The target was a GatB/YqeY domain-containing protein from Coriobacteriia.

Target sequence: EVTAQIKRTLKQTNETLEMSEKVGNNAERTENLREQVAVLESLLPQQVSGDELVALVEKTIAELGATSKKDMGRVMGALTAATNGNFDKPAAAKEVGSRLS

Starting antibody Fv, numbered sequentially along each chain: VH: QVQLLQGGAGLLKPSETLSLTCAVYGGSLKDSKFSWIRQPPGKGLEWIGEIESDGNTNYNPSLESRISISVDTSKNQVFLRVRFVTAADTAVYFCSGEFFDEEDYEDINIWGQGTMVTVSS VL: DIVMTQSPLSLPVTPGEPASISCRSSQSLQRSGGFSYLVWYLQKPGQAPHLLIYLGSVRFSGVPGRFSGSGSGTDFTLKISRVEVEDVGVYYCMQELRGPRTFGQGTKLEIK

This is the structural model for those sequences.
Amino acid sequence: EVTAQIKRTLKQTNETLEMSEKVGNNAERTENLREQVAVLESLLPQQVSGDELVALVEKTIAELGATSKKDMGRVMGALTAATNGNFDKPAAAKEVGSRLS
Amino acid sequence: QVQLLQGGAGLLKPSETLSLTCAVYGGSLKDSKFSWIRQPPGKGLEWIGEIESDGNTNYNPSLESRISISVDTSKNQVFLRVRFVTAADTAVYFCSGEFFDEEDYEDINIWGQGTMVTVSS
Amino acid sequence: DIVMTQSPLSLPVTPGEPASISCRSSQSLQRSGGFSYLVWYLQKPGQAPHLLIYLGSVRFSGVPGRFSGSGSGTDFTLKISRVEVEDVGVYYCMQELRGPRTFGQGTKLEIK
């Protein structure tokens, strides 16, 4: 669908940008590619992080009835499902671990 | 890669004690859970019990009086004992483990290869 | 004990066609929210079972997207959108809300 097309285009554009930066002989092209990446990223959902992530962790733990660290994987799996994998996983794991100790 | 490798005796006489091991290789075992499940030939799955890495156990009430599950975290081994076996205990016995991979932040769920246990009549 | 009932028990399919397996529990599998403590396993011939779906609808890492789980409370469905030859085996649902953990009877999926 539209989001999947944007992600594919972003991946291709990033690969081209990476090559342009590596070669380093056309600063205008490199900057145009950076601008294209920024536009494509603005069309995608932001990574869930910060206070939004903390709130989502609290909600997910409550919805699962999670009570111990053995539930860590289930909480992280539910977060992956809720965000389509687009969240700050290290921060989430830390937040979940602190709440289930 | 995390693996569960099973060992133990596969042929028993009635009234003997079944002893099985499940050795865990690779990965972190922090905050993990292990389960024993059995499957009689040609039949479905039966949950025997589970143990967490801290030693906390839950057993199937139908088997509780005859079984024990233990863990040796220093050797990454889980054990199942079933006392007073009969022909009804003939089954493939599986161990299963649940782990959280802190490197990739992913749940890990794996099963051992199974151990066929036959109790002679 | 929570009784898990699967249907059908035998499911012959043609490759490329969809498949649907039902699992019902004698009690709700929800603890406090929108997730159900329901797991789907596949046991391929000669192998140990492996996890497909947990929490009723969450696909386990590495499981193909053609597998999906749905349902809530006591009524659950596993769907395969386009069956492949490698999908043959016995599918089990299991509840993990309460001890003892209990399995359904299994659904044998076969290529006809």

All structures, and every gain, loss or tie reported here, were estimated by computation rather than measured.

The first mutant, heavy-chain Y105K with light-chain E96N, came out far behind the starting design in the prediction. Tyr105 had rested against target Lys89, Pro90 and Ala93, and Glu96 had formed a salt bridge with target Arg74. The mutant could not be placed reliably on the target, plausibly because it lacked the ring, the negative charge or both.

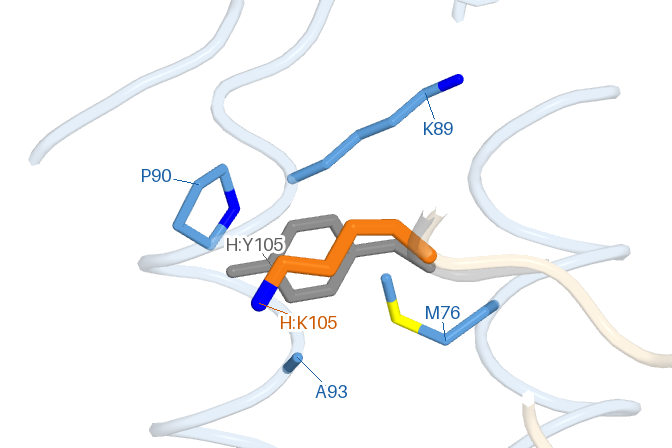
Heavy-chain Y105K overlaid on the earlier pose near target Met76, Lys89, Pro90 and Ala93, with the old side chain gray, the new one orange and target residues blue. Each close-up shows one of several predicted models, with close polar atoms joined by dashes; the text goes by what most predictions agree on, which may be fewer bonds.

Heavy-chain F100D with light-chain G33A left predicted binding about unchanged. Position 100 lost its packing on target Met72 and Met76, and position 33 its backbone hydrogen bond to target Glu63. Heavy-chain Tyr105 and Glu106 moved against Met76, which may have compensated.

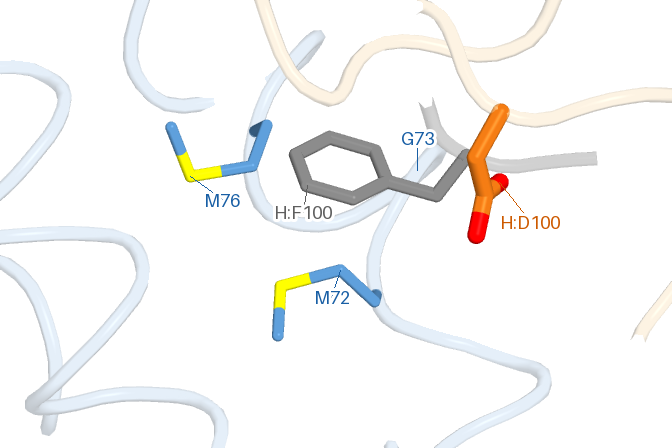
Heavy-chain F100D beside target Met72, Gly73 and Met76.

Combining heavy-chain D107S with light-chain Y37V and Y54L gave weaker predicted binding. Ser107 still lay against target Gly73, but Val37 could not replace the tyrosine's hydrogen bond to the target Leu64 backbone. Leu54 only grazed target Arg74, and light-chain Leu55 lost contact with it, suggesting that the smaller side chains left this patch poorly covered.

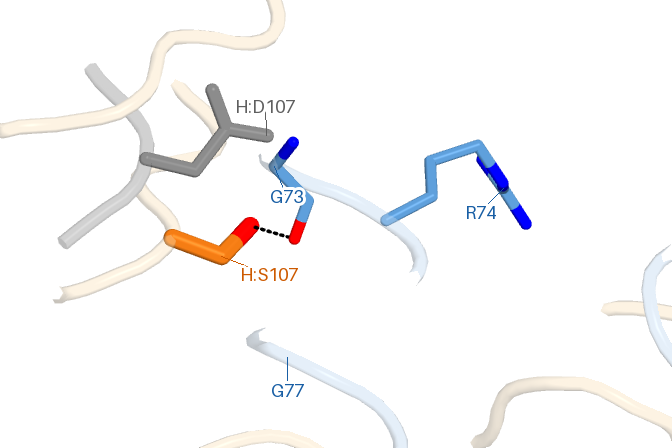
Heavy-chain D107S near target Gly73, Arg74 and Gly77.

The mutant with heavy-chain K33T and light-chain F35Y was superior by the score and became the running best. Lys33 had held a positive charge near target Arg74, whereas Thr33 made no steady contact. Tyr35 covered target Glu63, Leu64 and Ala78 as phenylalanine had. Reduced repulsion may have helped, although light-chain Arg101 now approached Arg74 and the two changes were not tested separately.

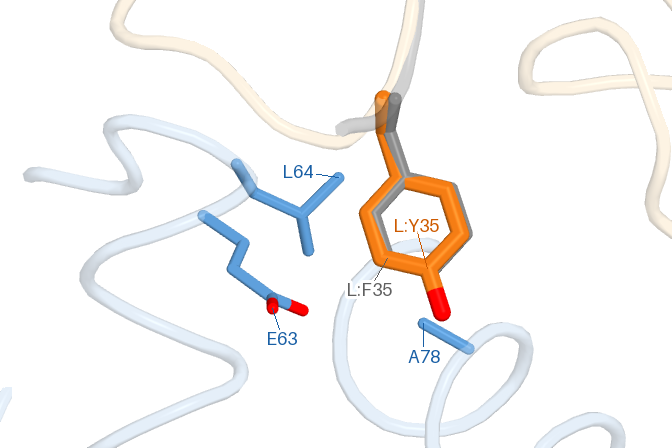
Light-chain F35Y beside target Glu63, Leu64 and Ala78.

Light-chain S32K with L55P was much less likely to bind, by the model. Lys32 lost serine's hydrogen bonds to the backbone of target Ala62 and Gly65, and Pro55 scarcely reached target Arg74, where leucine had packed on both Leu64 and Arg74. The salt bridge from heavy-chain Glu98 to Arg74 also disappeared, so the disturbance seemed to spread beyond the changed loops.

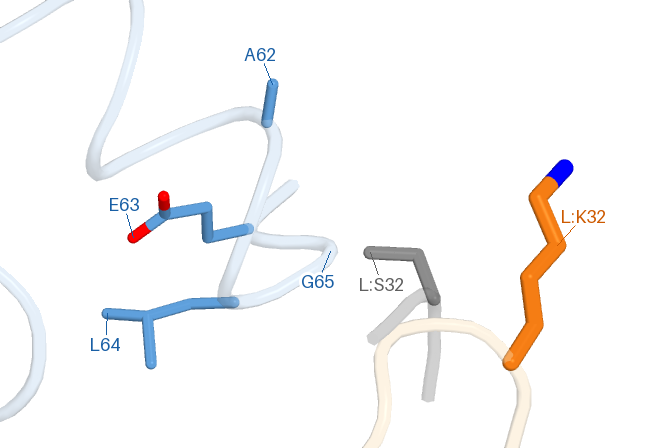
Light-chain S32K near target Ala62, Glu63, Leu64 and Gly65.

Heavy-chain D107S with light-chain Y37F tied approximately with the running best in the prediction. Ser107 formed a hydrogen bond to the target Gly73 backbone. Phe37 packed on target Leu64 instead of hydrogen bonding to it, and light-chain Ser32 lost its backbone partners. Since D107S was tolerated here, the earlier loss with it more likely came from Y37V or Y54L.

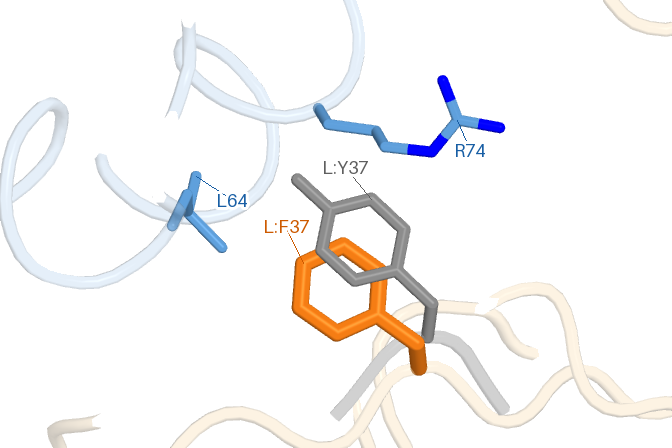
Light-chain Y37F beside target Leu64 and Arg74.

A mutant carrying heavy-chain F100M and light-chain S32Q and Y37M was expected to be a weaker binder. Met100 kept target Met72 and Met76 but lost Gly73, and Gln32 traded hydrogen bonds for packing on target Glu63. Met37 made no lasting contact, hinting that a ring suited this position better. A new salt bridge from heavy-chain Asp107 to target Arg74 did not make up the difference.

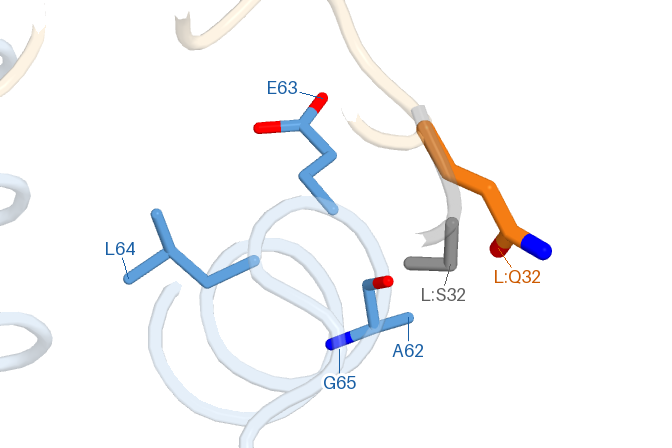
Light-chain S32Q near target Ala62, Glu63, Leu64 and Gly65.

With heavy-chain D104G and light-chain E96K and R101Y, predicted binding was far weaker. Asp104 had only brushed target Lys89, and Tyr101 removed a positive charge near target Arg74. Lys96, however, turned a salt bridge with Arg74 into a repulsive pairing, the most likely cause of the loss.

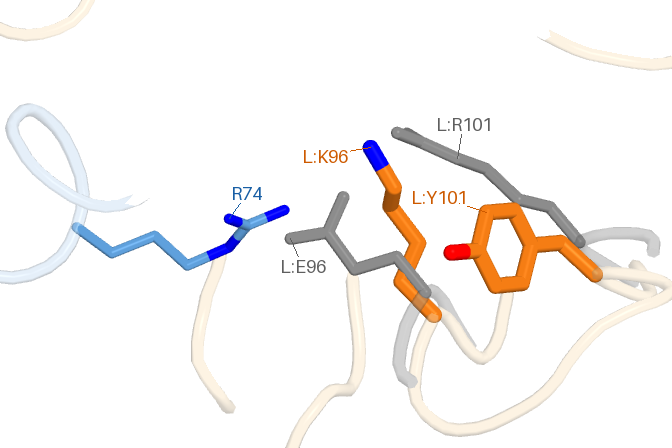
Light-chain E96K and R101Y near target Arg74.

Heavy-chain F100T and Y105I with light-chain Y35R proved greatly inferior by the score. The original rings had spanned the site from target Glu63 to Ala93. Without them the antibody was modelled elsewhere, with Arg35 hydrogen bonded to the backbone of target Glu41, Leu44 and Pro45. Together, the rings apparently held the original pose.

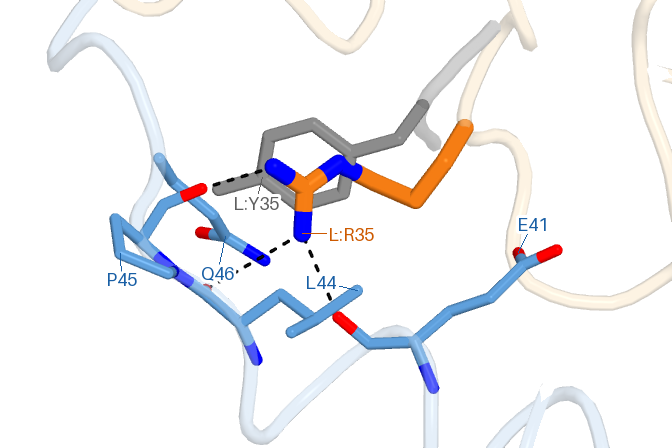
Light-chain Y35R near target Glu41, Leu44, Pro45 and Gln46, with the old binder overlaid on the new pose.

Heavy-chain F100Y and D107L with light-chain Y37F came out ahead in the prediction, and all three were carried forward. Tyr100 retained target Met72, Gly73 and Met76, Leu107 lay on Gly73, and Phe37 packed on Leu64 in place of the hydrogen bond. Heavy-chain Tyr105 also reached Met76. Because Y37F had appeared in a neutral mutant, the gain probably involved the heavy-chain changes, perhaps through a better fit to this largely nonpolar helix face.

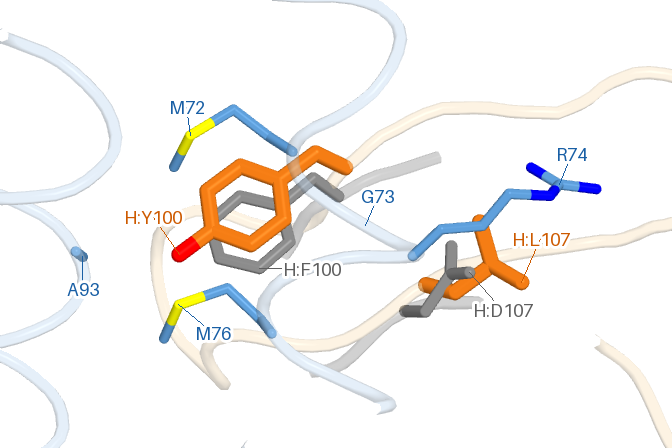
Heavy-chain F100Y and D107L near target Met72, Gly73, Arg74, Met76 and Ala93.

Adding light-chain G34R and S57F made predicted binding stronger, and this mutant became the running best. Neither original residue had steadily touched the target, while Arg34 and Phe57 just reached target Ala82 and Ala81, respectively. Heavy-chain Leu107 gained packing on target Arg74, but such modest differences did not clearly explain the gain.

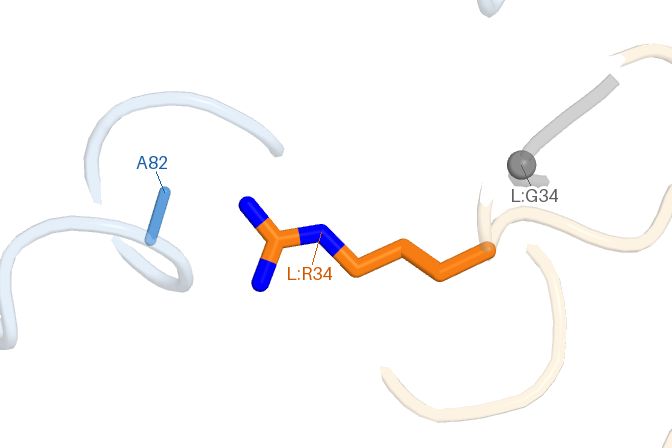
Light-chain G34R near target Ala82.

The mutant with heavy-chain T33D and Y100K and light-chain R31P fell behind in the prediction. Asp33 gained a salt bridge with target Lys70, but Lys100 kept only target Met72, and Pro31 lost arginine's faint contact with target Ala62 to Gly65. Heavy-chain Tyr105 also left target Lys89 and Pro90, so lost packing may have outweighed the new charge pair.

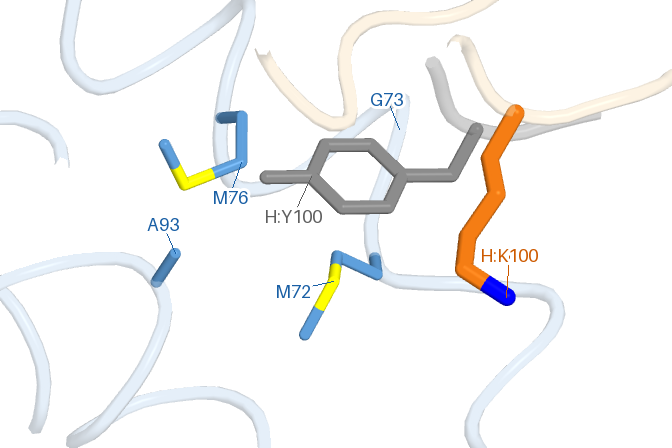
Heavy-chain Y100K near target Met72, Gly73, Met76 and Ala93.

Heavy-chain T33I with light-chain R31Q was about as likely to bind as the running best, by the model. Marginal contacts with target Lys70 and with target Ala62 to Gly65, respectively, disappeared and had apparently contributed little.

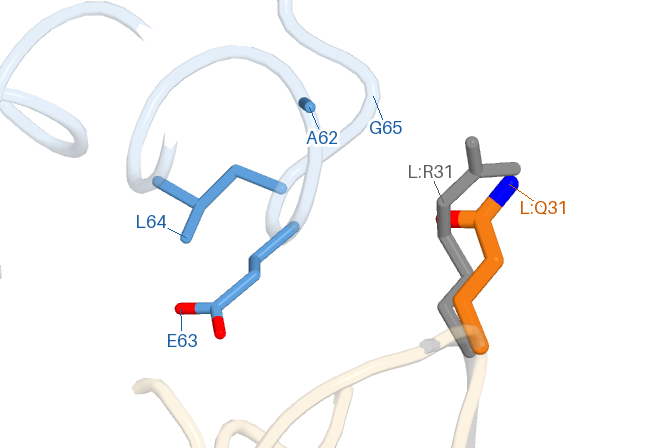
Light-chain R31Q near target Ala62, Glu63, Leu64 and Gly65.

Light-chain L97F with G99Y was roughly equivalent by the score. Neither position held a steady target contact before or after, so the added rings presumably had nothing to pack against.

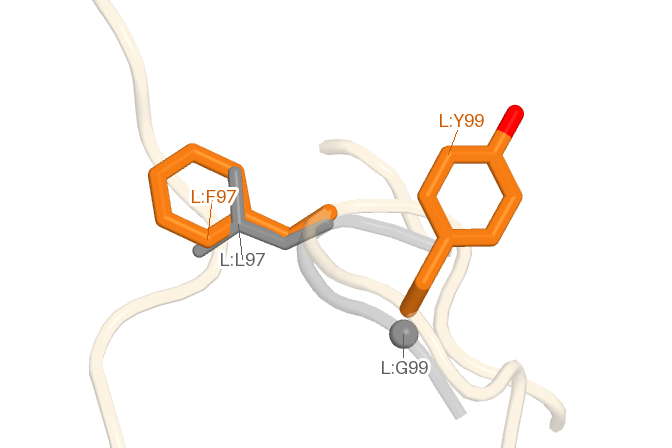
Light-chain L97F and G99Y, with no target residue close enough to be drawn.

Heavy-chain Y105D with light-chain G33K and Y35A was expected to be a much weaker binder. Asp105 kept target Lys89 but gave up Met76, Pro90 and Ala93. Ala35 hardly reached target Glu63 and Leu64 and lost Ala78, while Lys33 lost glycine's slight contact with Glu63. Removing the two rings probably cost more than a new salt bridge from heavy-chain Glu102 to target Lys69 returned.

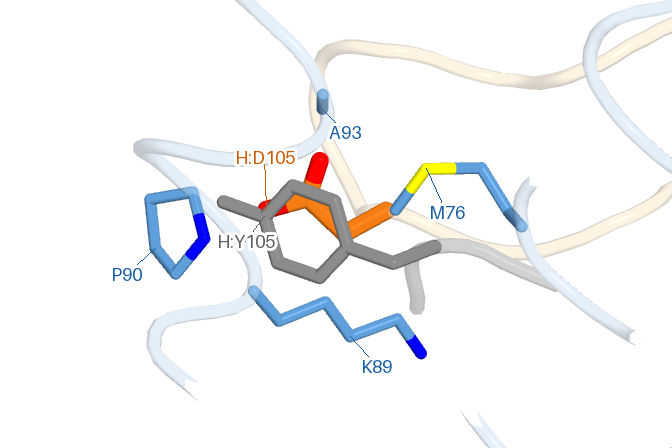
Heavy-chain Y105D near target Met76, Lys89, Pro90 and Ala93.

Heavy-chain Y100S with light-chain R34G and F57Y was inferior by the score. Ser100 hydrogen bonded to the target Gly73 backbone but no longer covered Met72 or Met76, and the light-chain contacts with target Ala81 and Ala82 from positions 57 and 34 vanished. As with Y100K, heavy-chain Tyr105 shifted from target Lys89 and Pro90 toward Met72, suggesting that Tyr100 helped position its neighbor.

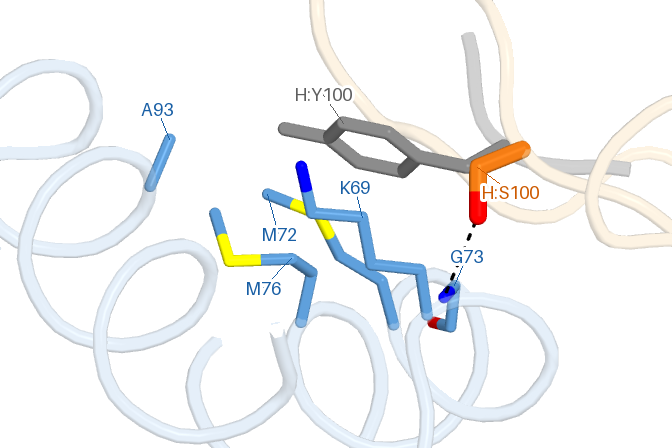
Heavy-chain Y100S near target Lys69, Met72, Gly73, Met76 and Ala93.

Heavy-chain D31G and L107Q with light-chain G33K made little difference to predicted binding. Gly31 only skimmed target Lys69, where aspartate had packed, Gln107 kept target Gly73 but not Arg74, and Lys33 again made no steady contact. This tolerance of G33K pointed to Y105D or Y35A as the source of the earlier large loss.

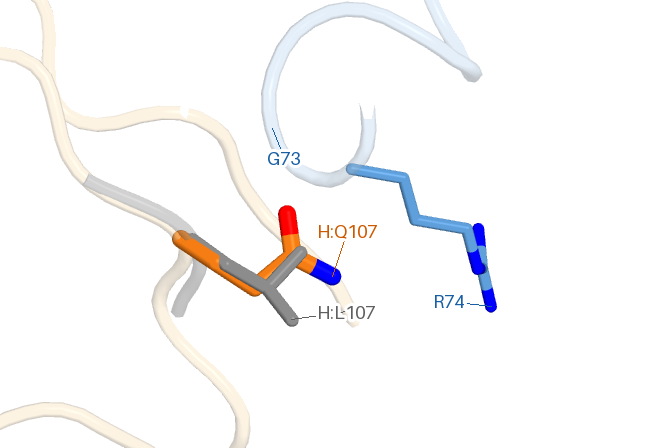
Heavy-chain L107Q beside target Gly73 and Arg74.

The best design overall carried heavy-chain K33T, F100Y and D107L and light-chain G34R, F35Y, Y37F and S57F. It came out far ahead of the starting design in the prediction, with a confidently modelled interface.

Final sequence: VH: QVQLLQGGAGLLKPSETLSLTCAVYGGSLKDSTFSWIRQPPGKGLEWIGEIESDGNTNYNPSLESRISISVDTSKNQVFLRVRFVTAADTAVYFCSGEFYDEEDYELINIWGQGTMVTVSS VL: DIVMTQSPLSLPVTPGEPASISCRSSQSLQRSGRYSFLVWYLQKPGQAPHLLIYLGFVRFSGVPGRFSGSGSGTDFTLKISRVEVEDVGVYYCMQELRGPRTFGQGTKLEIK

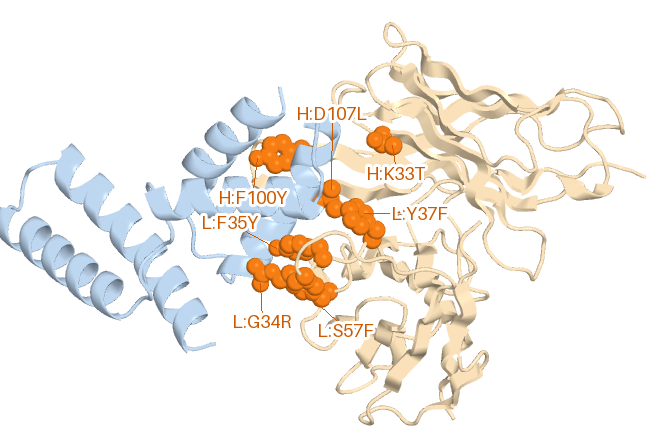
The final complex, with the target pale blue, the binder pale orange and side chains that differ from the start as orange spheres.

The predictions favored aromatic side chains across the target's helices: heavy-chain Tyr105 on Met76, Lys89, Pro90 and Ala93, light-chain Tyr35 on Glu63, Leu64 and Ala78, and a ring at light-chain 37 on Leu64. Heavy-chain Tyr100 suited target Met72, Gly73 and Met76, although aspartate was tolerated there in one mutant. Around target Arg74, the favored arrangement was acidic light-chain Glu96 and heavy-chain Glu98 with packing from light-chain Tyr54 and heavy-chain Leu107, the last of which was replaceable. Light-chain Leu55 added nonpolar cover on target Leu64, and larger residues at light-chain 34 and 57 were favored as a pair.

The predictions disfavored losing the negative charge at light-chain 96, replacing the rings at heavy-chain 105 and light-chain 35 with small or charged residues, and pairing proline at light-chain 55 with lysine at 32. New salt bridges did not rescue mutants that lost packing. Because every mutant combined changes, these preferences for individual positions remained inferences.